Side-chain edits to an antibody Fv against a BRCT domain-containing protein

The target, a BRCT domain-containing protein: MIVGVQGTSSFDDYKVFLRAMGVALSGMPENDEYFYIYSAGPAKVNAMVMEFVNVSEKGMKSRGKKIKMYKVAPSWIAENFSEINYFAFLSKPSESNSKLVSEAQLNNVEVGIFKY

The starting Fv, numbered sequentially along each chain: VH: EVQLVQSGAEVKKPGSSVKVSCKASGGIFSRHGFSWVRQAPGQGLEWMGGITPRFDTTNYAQKFQGRVTITADESTSTAYMELSSLRSEDTAVYYCARGVSANIIVLESWGQGTLVTVSS VL: NFMLTQPHSVSESPGKTVTISCTRSSGGDIHPFVYWYQQRPGSAPTTVIYRANKRPSGVPDRFSGSIDSSSNSASLTISGLKTEDEADYYCQSVDFSTNNVVFGGGTKLTVL

A model of the two together, with the target as the first chain:
Amino acid sequence: MIVGVQGTSSFDDYKVFLRAMGVALSGMPENDEYFYIYSAGPAKVNAMVMEFVNVSEKGMKSRGKKIKMYKVAPSWIAENFSEINYFAFLSKPSESNSKLVSEAQLNNVEVGIFKY
Amino acid sequence: EVQLVQSGAEVKKPGSSVKVSCKASGGIFSRHGFSWVRQAPGQGLEWMGGITPRFDTTNYAQKFQGRVTITADESTSTAYMELSSLRSEDTAVYYCARGVSANIIVLESWGQGTLVTVSS
Amino acid sequence: NFMLTQPHSVSESPGKTVTISCTRSSGGDIHPFVYWYQQRPGSAPTTVIYRANKRPSGVPDRFSGSIDSSSNSASLTISGLKTEDEADYYCQSVDFSTNNVVFGGGTKLTVL
């Protein structure tokens, strides 16, 4: 399973981030061997993804699965929606959605919008 | 239904430049990425770079950074690759390839190739 | 960029099965973004496997692909070999640190 993630610079709620990851994991096919997260930042969101991967790696490995993150530019996400199964956008309630949300929808990619 | 037609073979002198064209037909040109891949005689495939016209972005292999320029003209549905400061080791068949979507990684269709010979 | 290592050549008889390996040698784990291309002499490459194990329309089901995380490799398997399968085969992945495409060195398949 390939997951795209982007947040805003003001997003800092790790509990909401974990809800986003929980939604992504619930969509993981039973026979899929990997859970790969492509994080378009910003730095706080990249740090949340890294923490989640580090904490989850042992449990995933015990189930015969691999979890990993890749730091990417937002443009990489936009260019590669054909390869992405789920896109999570993380922001505060008052913030506009990223252009990546619209692009995901145009490519029929499942989108989760997580505001707190 | 997708066809990529490349410009004809070229013979070049060392130190000169070559510009290869790749005309795409079928589909919507701006919705696809385009890659350039070369193959020296008896050698493997070597990725040079690619362009995503919709986002006006280019990516170049480090080996070719500074010598390669990849452009696209949406009005003519044509991608271009220009390689400068040619050497004898640049003698190769140059392919264009079209991505499945904006992605330049998943190459669904290939042009016929363009032989560029750099004679000393 | 990392390197993808393929055997230089493989050979097998018609009707048999061959497997061509593609190993990521250093710099991280192999990714499921692995693609396989067939190139017959004098022709442009064509895609036979995308995303590790998927076939484009028109590619026979005797072509299959897999990922083996333990050996850090991808494999192309061709069963029921035919003389028309004689070609060069390239694996391809991506280096996400540079957003560059990486090809393997290629494998010449001979069908005896």

All structures and binding effects here are predictions, not measurements.

1. Heavy-chain N103, in CDR-H3, hydrogen-bonds to target N80 and, backbone to backbone, to target E79. Does the Fv attach better after N103→T? Result: yes, it is predicted to attach better. Threonine keeps the same bonds, so contacts do not explain the gain; its branched side chain may steady the loop. This variant becomes the parent, the best design so far and the basis for further edits.

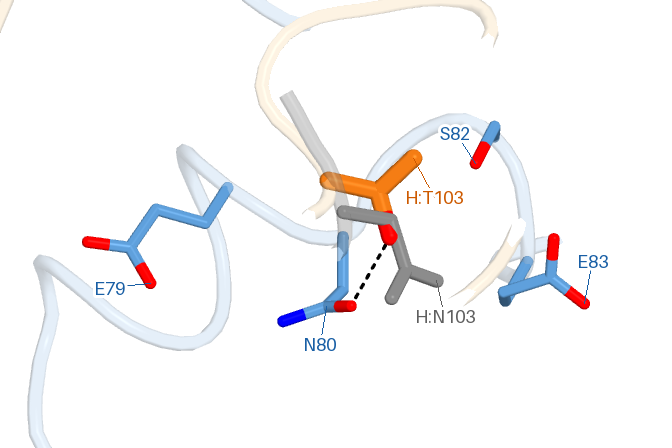
Heavy-chain N103→T, with the old side chain gray, the new one orange, and target E79, N80, S82 and E83 blue. Each close-up shows one of several predicted models, with close polar atoms joined by dashes; a bond that most other predictions lack is treated as absent in the text.

2. Light-chain H31, in CDR-L1, rests against target Y36 and Y70 and hydrogen-bonds to target Y38. What is the verdict on H31→Y? Result: detrimental in the prediction, so the parent stays. Tyrosine lies against target Y34 and Y36, giving up Y38 and Y70, and neighbouring contacts shift. The larger ring probably cannot sit where histidine makes its hydrogen bond.

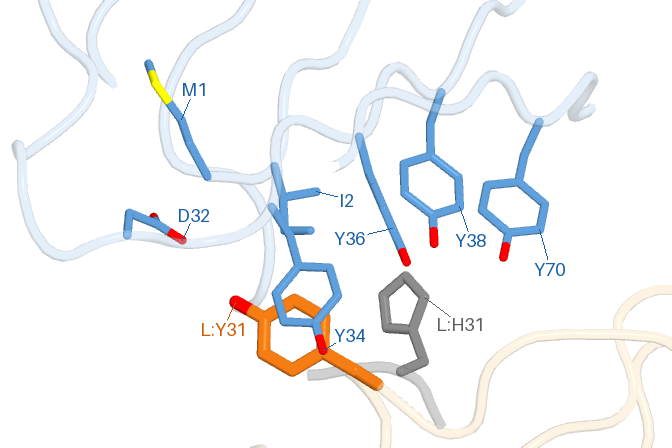
Light-chain H31→Y near target Y34, Y36, Y38 and Y70.

3. Heavy-chain F55, in CDR-H2, lies against the target's helical residues A78, E79 and E103. Does F55→W favor or disfavor complex formation? Result: formation is predicted to be disfavored, and F55 stays. Tryptophan cannot be placed reliably, so its contacts are uncertain. It may be too bulky for this patch.

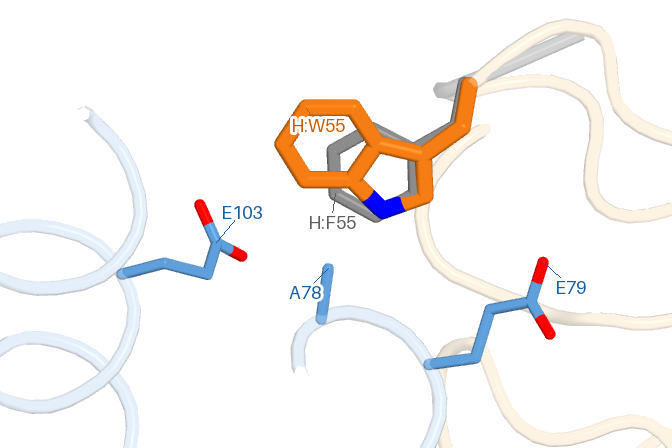
Heavy-chain F55→W near target A78, E79 and E103.

4. Light-chain R51, in CDR-L2, touches target E83 and hydrogen-bonds to the backbone of target S82. Does the R51→N variant bind better or worse than the parent? Result: far worse; predicted binding drops sharply, and R51 stays. Asparagine's position is uncertain. Short and neutral, it probably lacks both the reach to that backbone and the charge to complement the glutamate.

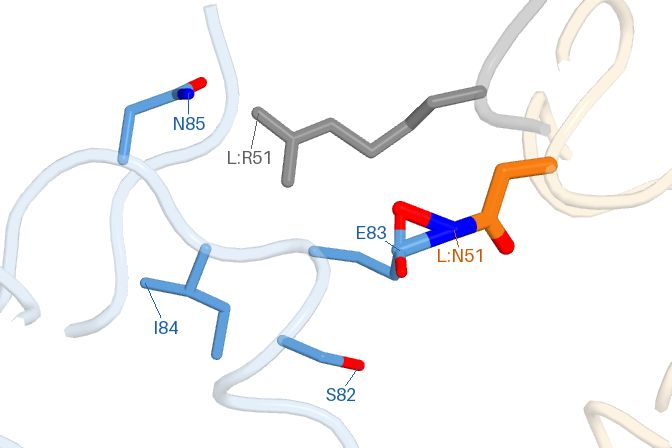
Light-chain R51→N beside target S82, E83, I84 and N85.

5. Heavy-chain V106, in CDR-H3, touches target E83. What does V106→Y do to affinity? Result: it leaves predicted affinity about the same, and the parent stays. Tyrosine still touches E83, while light-chain F33 gains contact with target Y38. There seems to be room for a ring, but little reward for bulk alone.

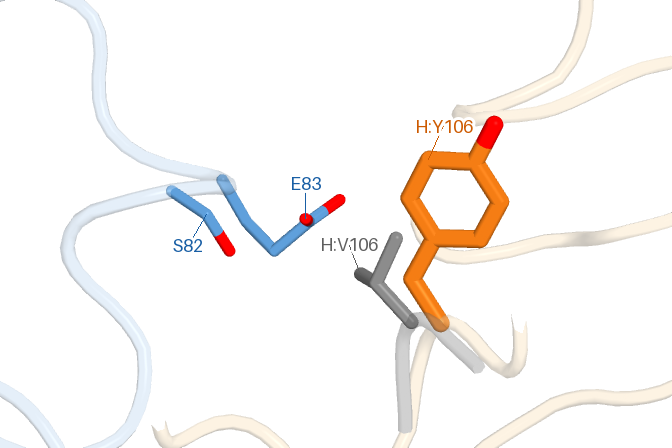
Heavy-chain V106→Y beside target S82 and E83.

6. The edit V106→R replaces that same heavy-chain valine against target E83. Is the variant a stronger or weaker binder? Result: stronger, as modelled, and it becomes the parent. Arginine keeps the contact and adds a salt bridge to E83, the likely source of the gain. Elsewhere, packing increases at target I2, Y38 and N80, while light-chain D29 loses its salt bridge to target K66.

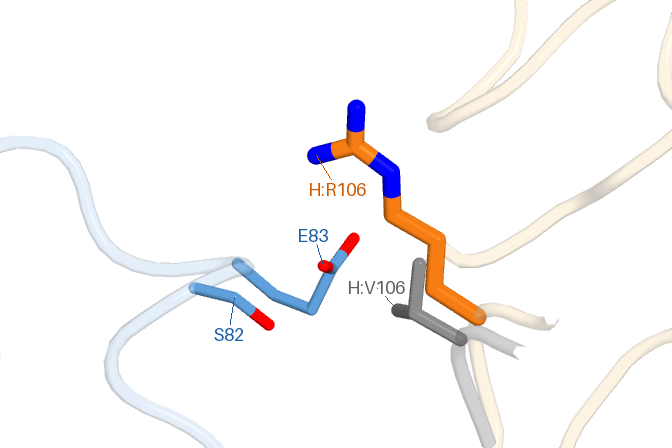
Heavy-chain V106→R beside target S82 and E83.

7. Heavy-chain R106 now lies against target E83 and pairs with its charge. Does the Fv attach better after R106→Q? Result: no, it is predicted to attach less well, so R106 stays. Glutamine touches E83 but, being neutral, forms no salt bridge. This suggests that charge pairing matters here.

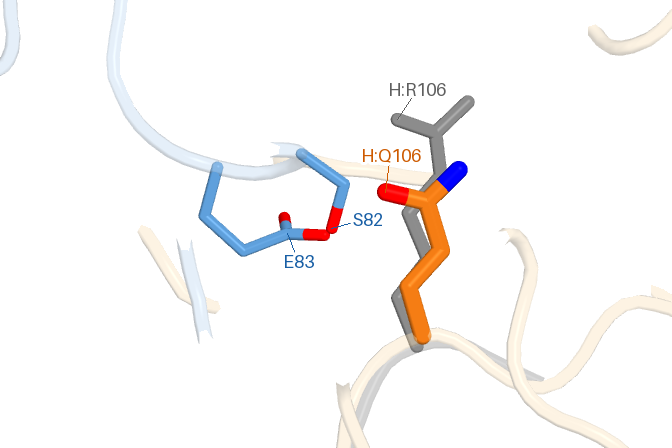
Heavy-chain R106→Q with target S82 and E83.

8. The heavy-chain edit R106→S puts a small hydroxyl side chain in place of the arginine bridging to target E83. What is the verdict? Result: detrimental to computed binding, and the parent stays. Serine touches E83 and hydrogen-bonds to it, while light-chain Y35 loses contact with that glutamate. A neutral hydrogen bond apparently cannot replace the salt bridge.

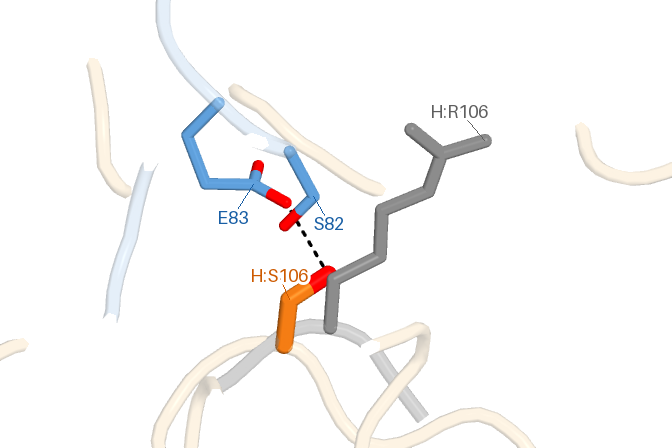
Heavy-chain R106→S with target S82 and E83.

9. Light-chain P32, in CDR-L1, sits against the target's strand residues I2, Y34 and Y36. Does P32→F favor or disfavor complex formation? Result: formation is disfavored in the prediction, so P32 stays. Phenylalanine touches the same residues, leaving the drop unexplained by contacts. Its large ring may fit awkwardly between loop and target.

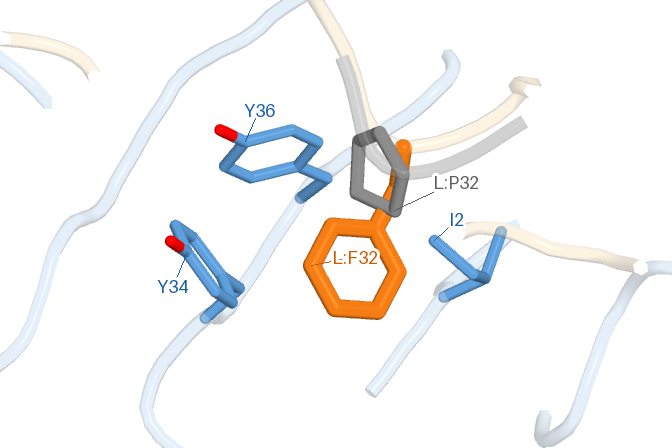
Light-chain P32→F near target I2, Y34 and Y36.

10. Light-chain F33, also in CDR-L1, contacts target I2, Y38, W76 and E83. Does the F33→L variant bind better or worse than the parent? Result: better; predicted binding improves, and the edit is carried forward. Leucine keeps I2, Y38 and W76, though it does not touch E83 in this model. A smaller, more flexible hydrophobic side chain may settle more easily among them.

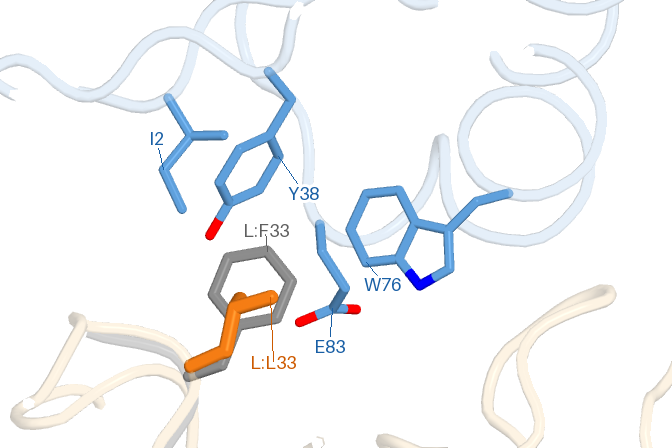
Light-chain F33→L among target I2, Y38, W76 and E83.

11. Light-chain F96, in CDR-L3, nestles against target Y38, Y70, V72 and W76. What does F96→L do to affinity? Result: it raises predicted affinity, and this variant becomes the parent. Leucine gives up V72 but keeps the aromatic partners. It may fit between their rings with less crowding.

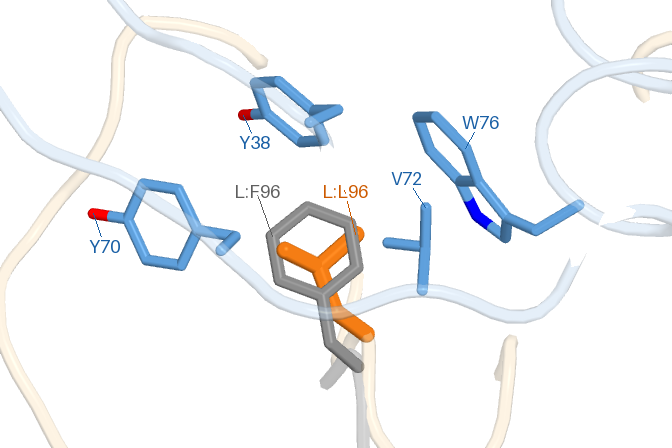
Light-chain F96→L among target Y38, Y70, V72 and W76.

12. With both leucines in place, light-chain P32 touches target I2 and Y36. Does P32→F make a stronger or weaker binder in this setting? Result: weaker, as modelled, so the parent stays. Phenylalanine adds target Y34, but light-chain H31 loses contact with target Y36. The repeated drop suggests that the ring suits this position poorly in either background.

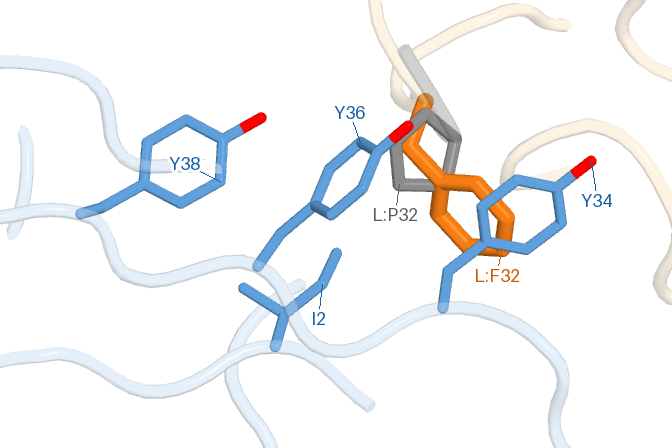
Light-chain P32→F near target I2, Y34, Y36 and Y38.

13. The heavy-chain edit R106→K exchanges the arginine bridging to target E83 for another positive residue. Does the Fv attach better? Result: no, it is expected to attach less well, and R106 stays. Lysine touches E83 without a salt bridge, while light-chain R51 gains a backbone hydrogen bond with target Y34. Charge alone seems insufficient; arginine's reach and broad guanidinium group probably matter too.

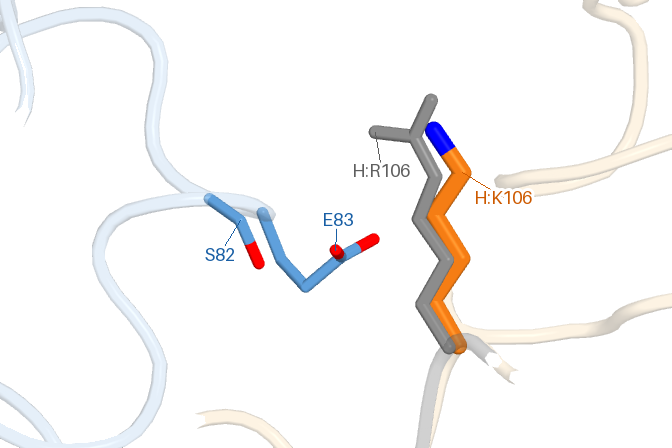
Heavy-chain R106→K beside target S82 and E83.

14. The heavy-chain edit F55→G removes the ring covering target A78, E79 and E103. What is the verdict? Result: detrimental to predicted binding, so F55 stays. Glycine makes no lasting contact with the target, although heavy-chain T52 now touches target E79. Together with the tryptophan variant, this suggests that phenylalanine is well sized for the patch.

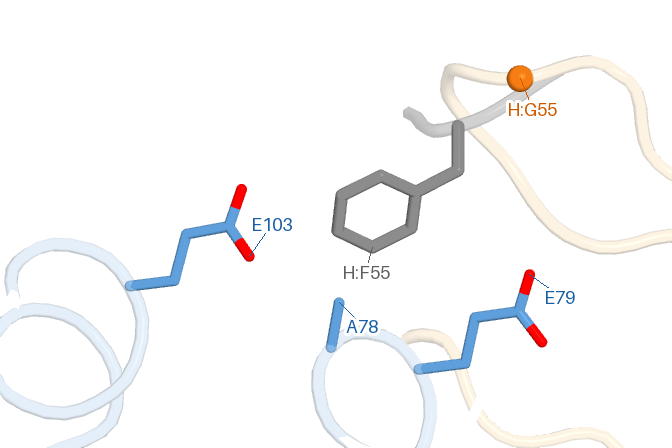
Heavy-chain F55→G near target A78, E79 and E103.

15. Light-chain N99, in CDR-L3, hydrogen-bonds to target W76. Does N99→R favor or disfavor complex formation? Result: neither; predicted formation is essentially unaffected, and N99 stays. Arginine leans on W76 and hydrogen-bonds to target S75 instead, apparently an even trade.

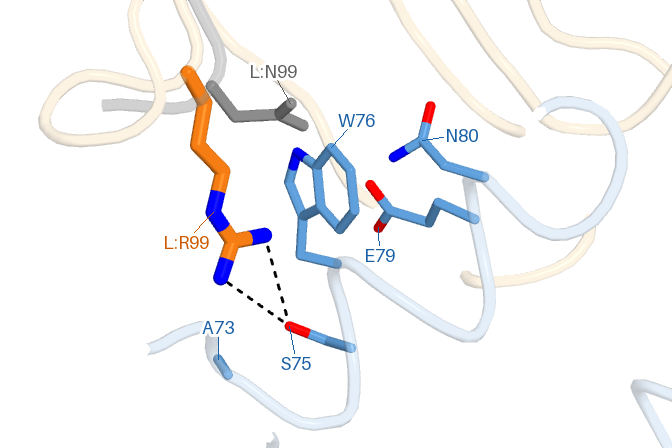
Light-chain N99→R near target A73, S75, W76, E79 and N80.

16. The light-chain edit P32→I replaces the proline resting on target I2 and Y36. Does this variant bind better or worse than the parent? Result: neither; predicted binding is about the same, and the parent stays. Isoleucine adds target Y34 while light-chain H31 loses target Y36. Phenylalanine makes the same exchange yet fares worse, so side-chain size or shape may be the difference.

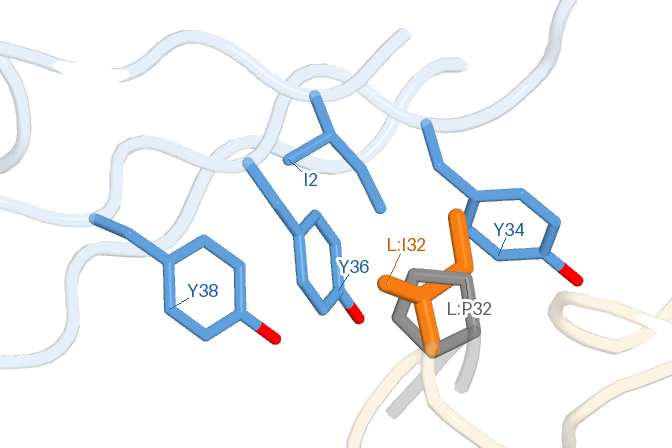
Light-chain P32→I near target I2, Y34, Y36 and Y38.

The best design overall carries heavy-chain N103→T and V106→R with light-chain F33→L and F96→L. It is predicted to bind far better than the start, and its interface is modelled with confidence.

Its sequence: VH: EVQLVQSGAEVKKPGSSVKVSCKASGGIFSRHGFSWVRQAPGQGLEWMGGITPRFDTTNYAQKFQGRVTITADESTSTAYMELSSLRSEDTAVYYCARGVSATIIRLESWGQGTLVTVSS VL: NFMLTQPHSVSESPGKTVTISCTRSSGGDIHPLVYWYQQRPGSAPTTVIYRANKRPSGVPDRFSGSIDSSSNSASLTISGLKTEDEADYYCQSVDLSTNNVVFGGGTKLTVL

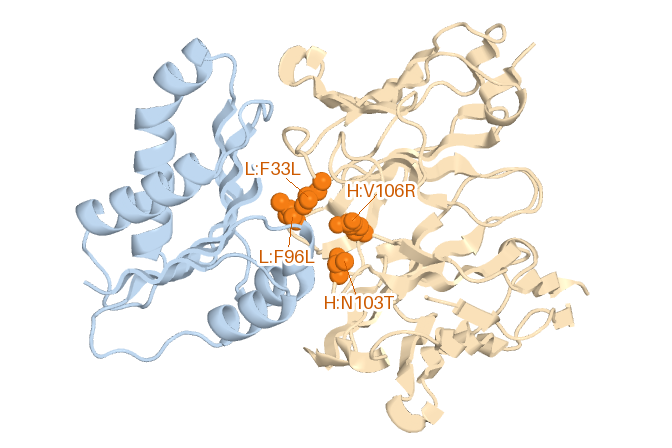
The whole final complex, with the target pale blue, the binder pale orange and side chains that differ from the start as orange spheres.

Along the target's helices, the predictions favor arginines facing glutamates: heavy-chain R106 and light-chain R51 pair with target E83, and heavy-chain R54, which is not varied, pairs with target E103. They also favor phenylalanine at heavy-chain 55, covering target A78, E79 and E103, and threonine over asparagine at heavy-chain 103, bonding to target E79 and N80.

On the largely aromatic surface around target I2, Y36, Y38, Y70 and W76, the predictions favor modest size: leucine at light-chain 33 and 96, a hydrogen-bonding histidine at light-chain 31, and proline or isoleucine at light-chain 32. Light-chain 99 accepts asparagine or arginine.

The predictions argue against tyrosine at light-chain 31, phenylalanine at light-chain 32, and tryptophan or glycine at heavy-chain 55. Above all, they favor keeping both arginines at target E83, where even lysine at heavy-chain 106 falls short.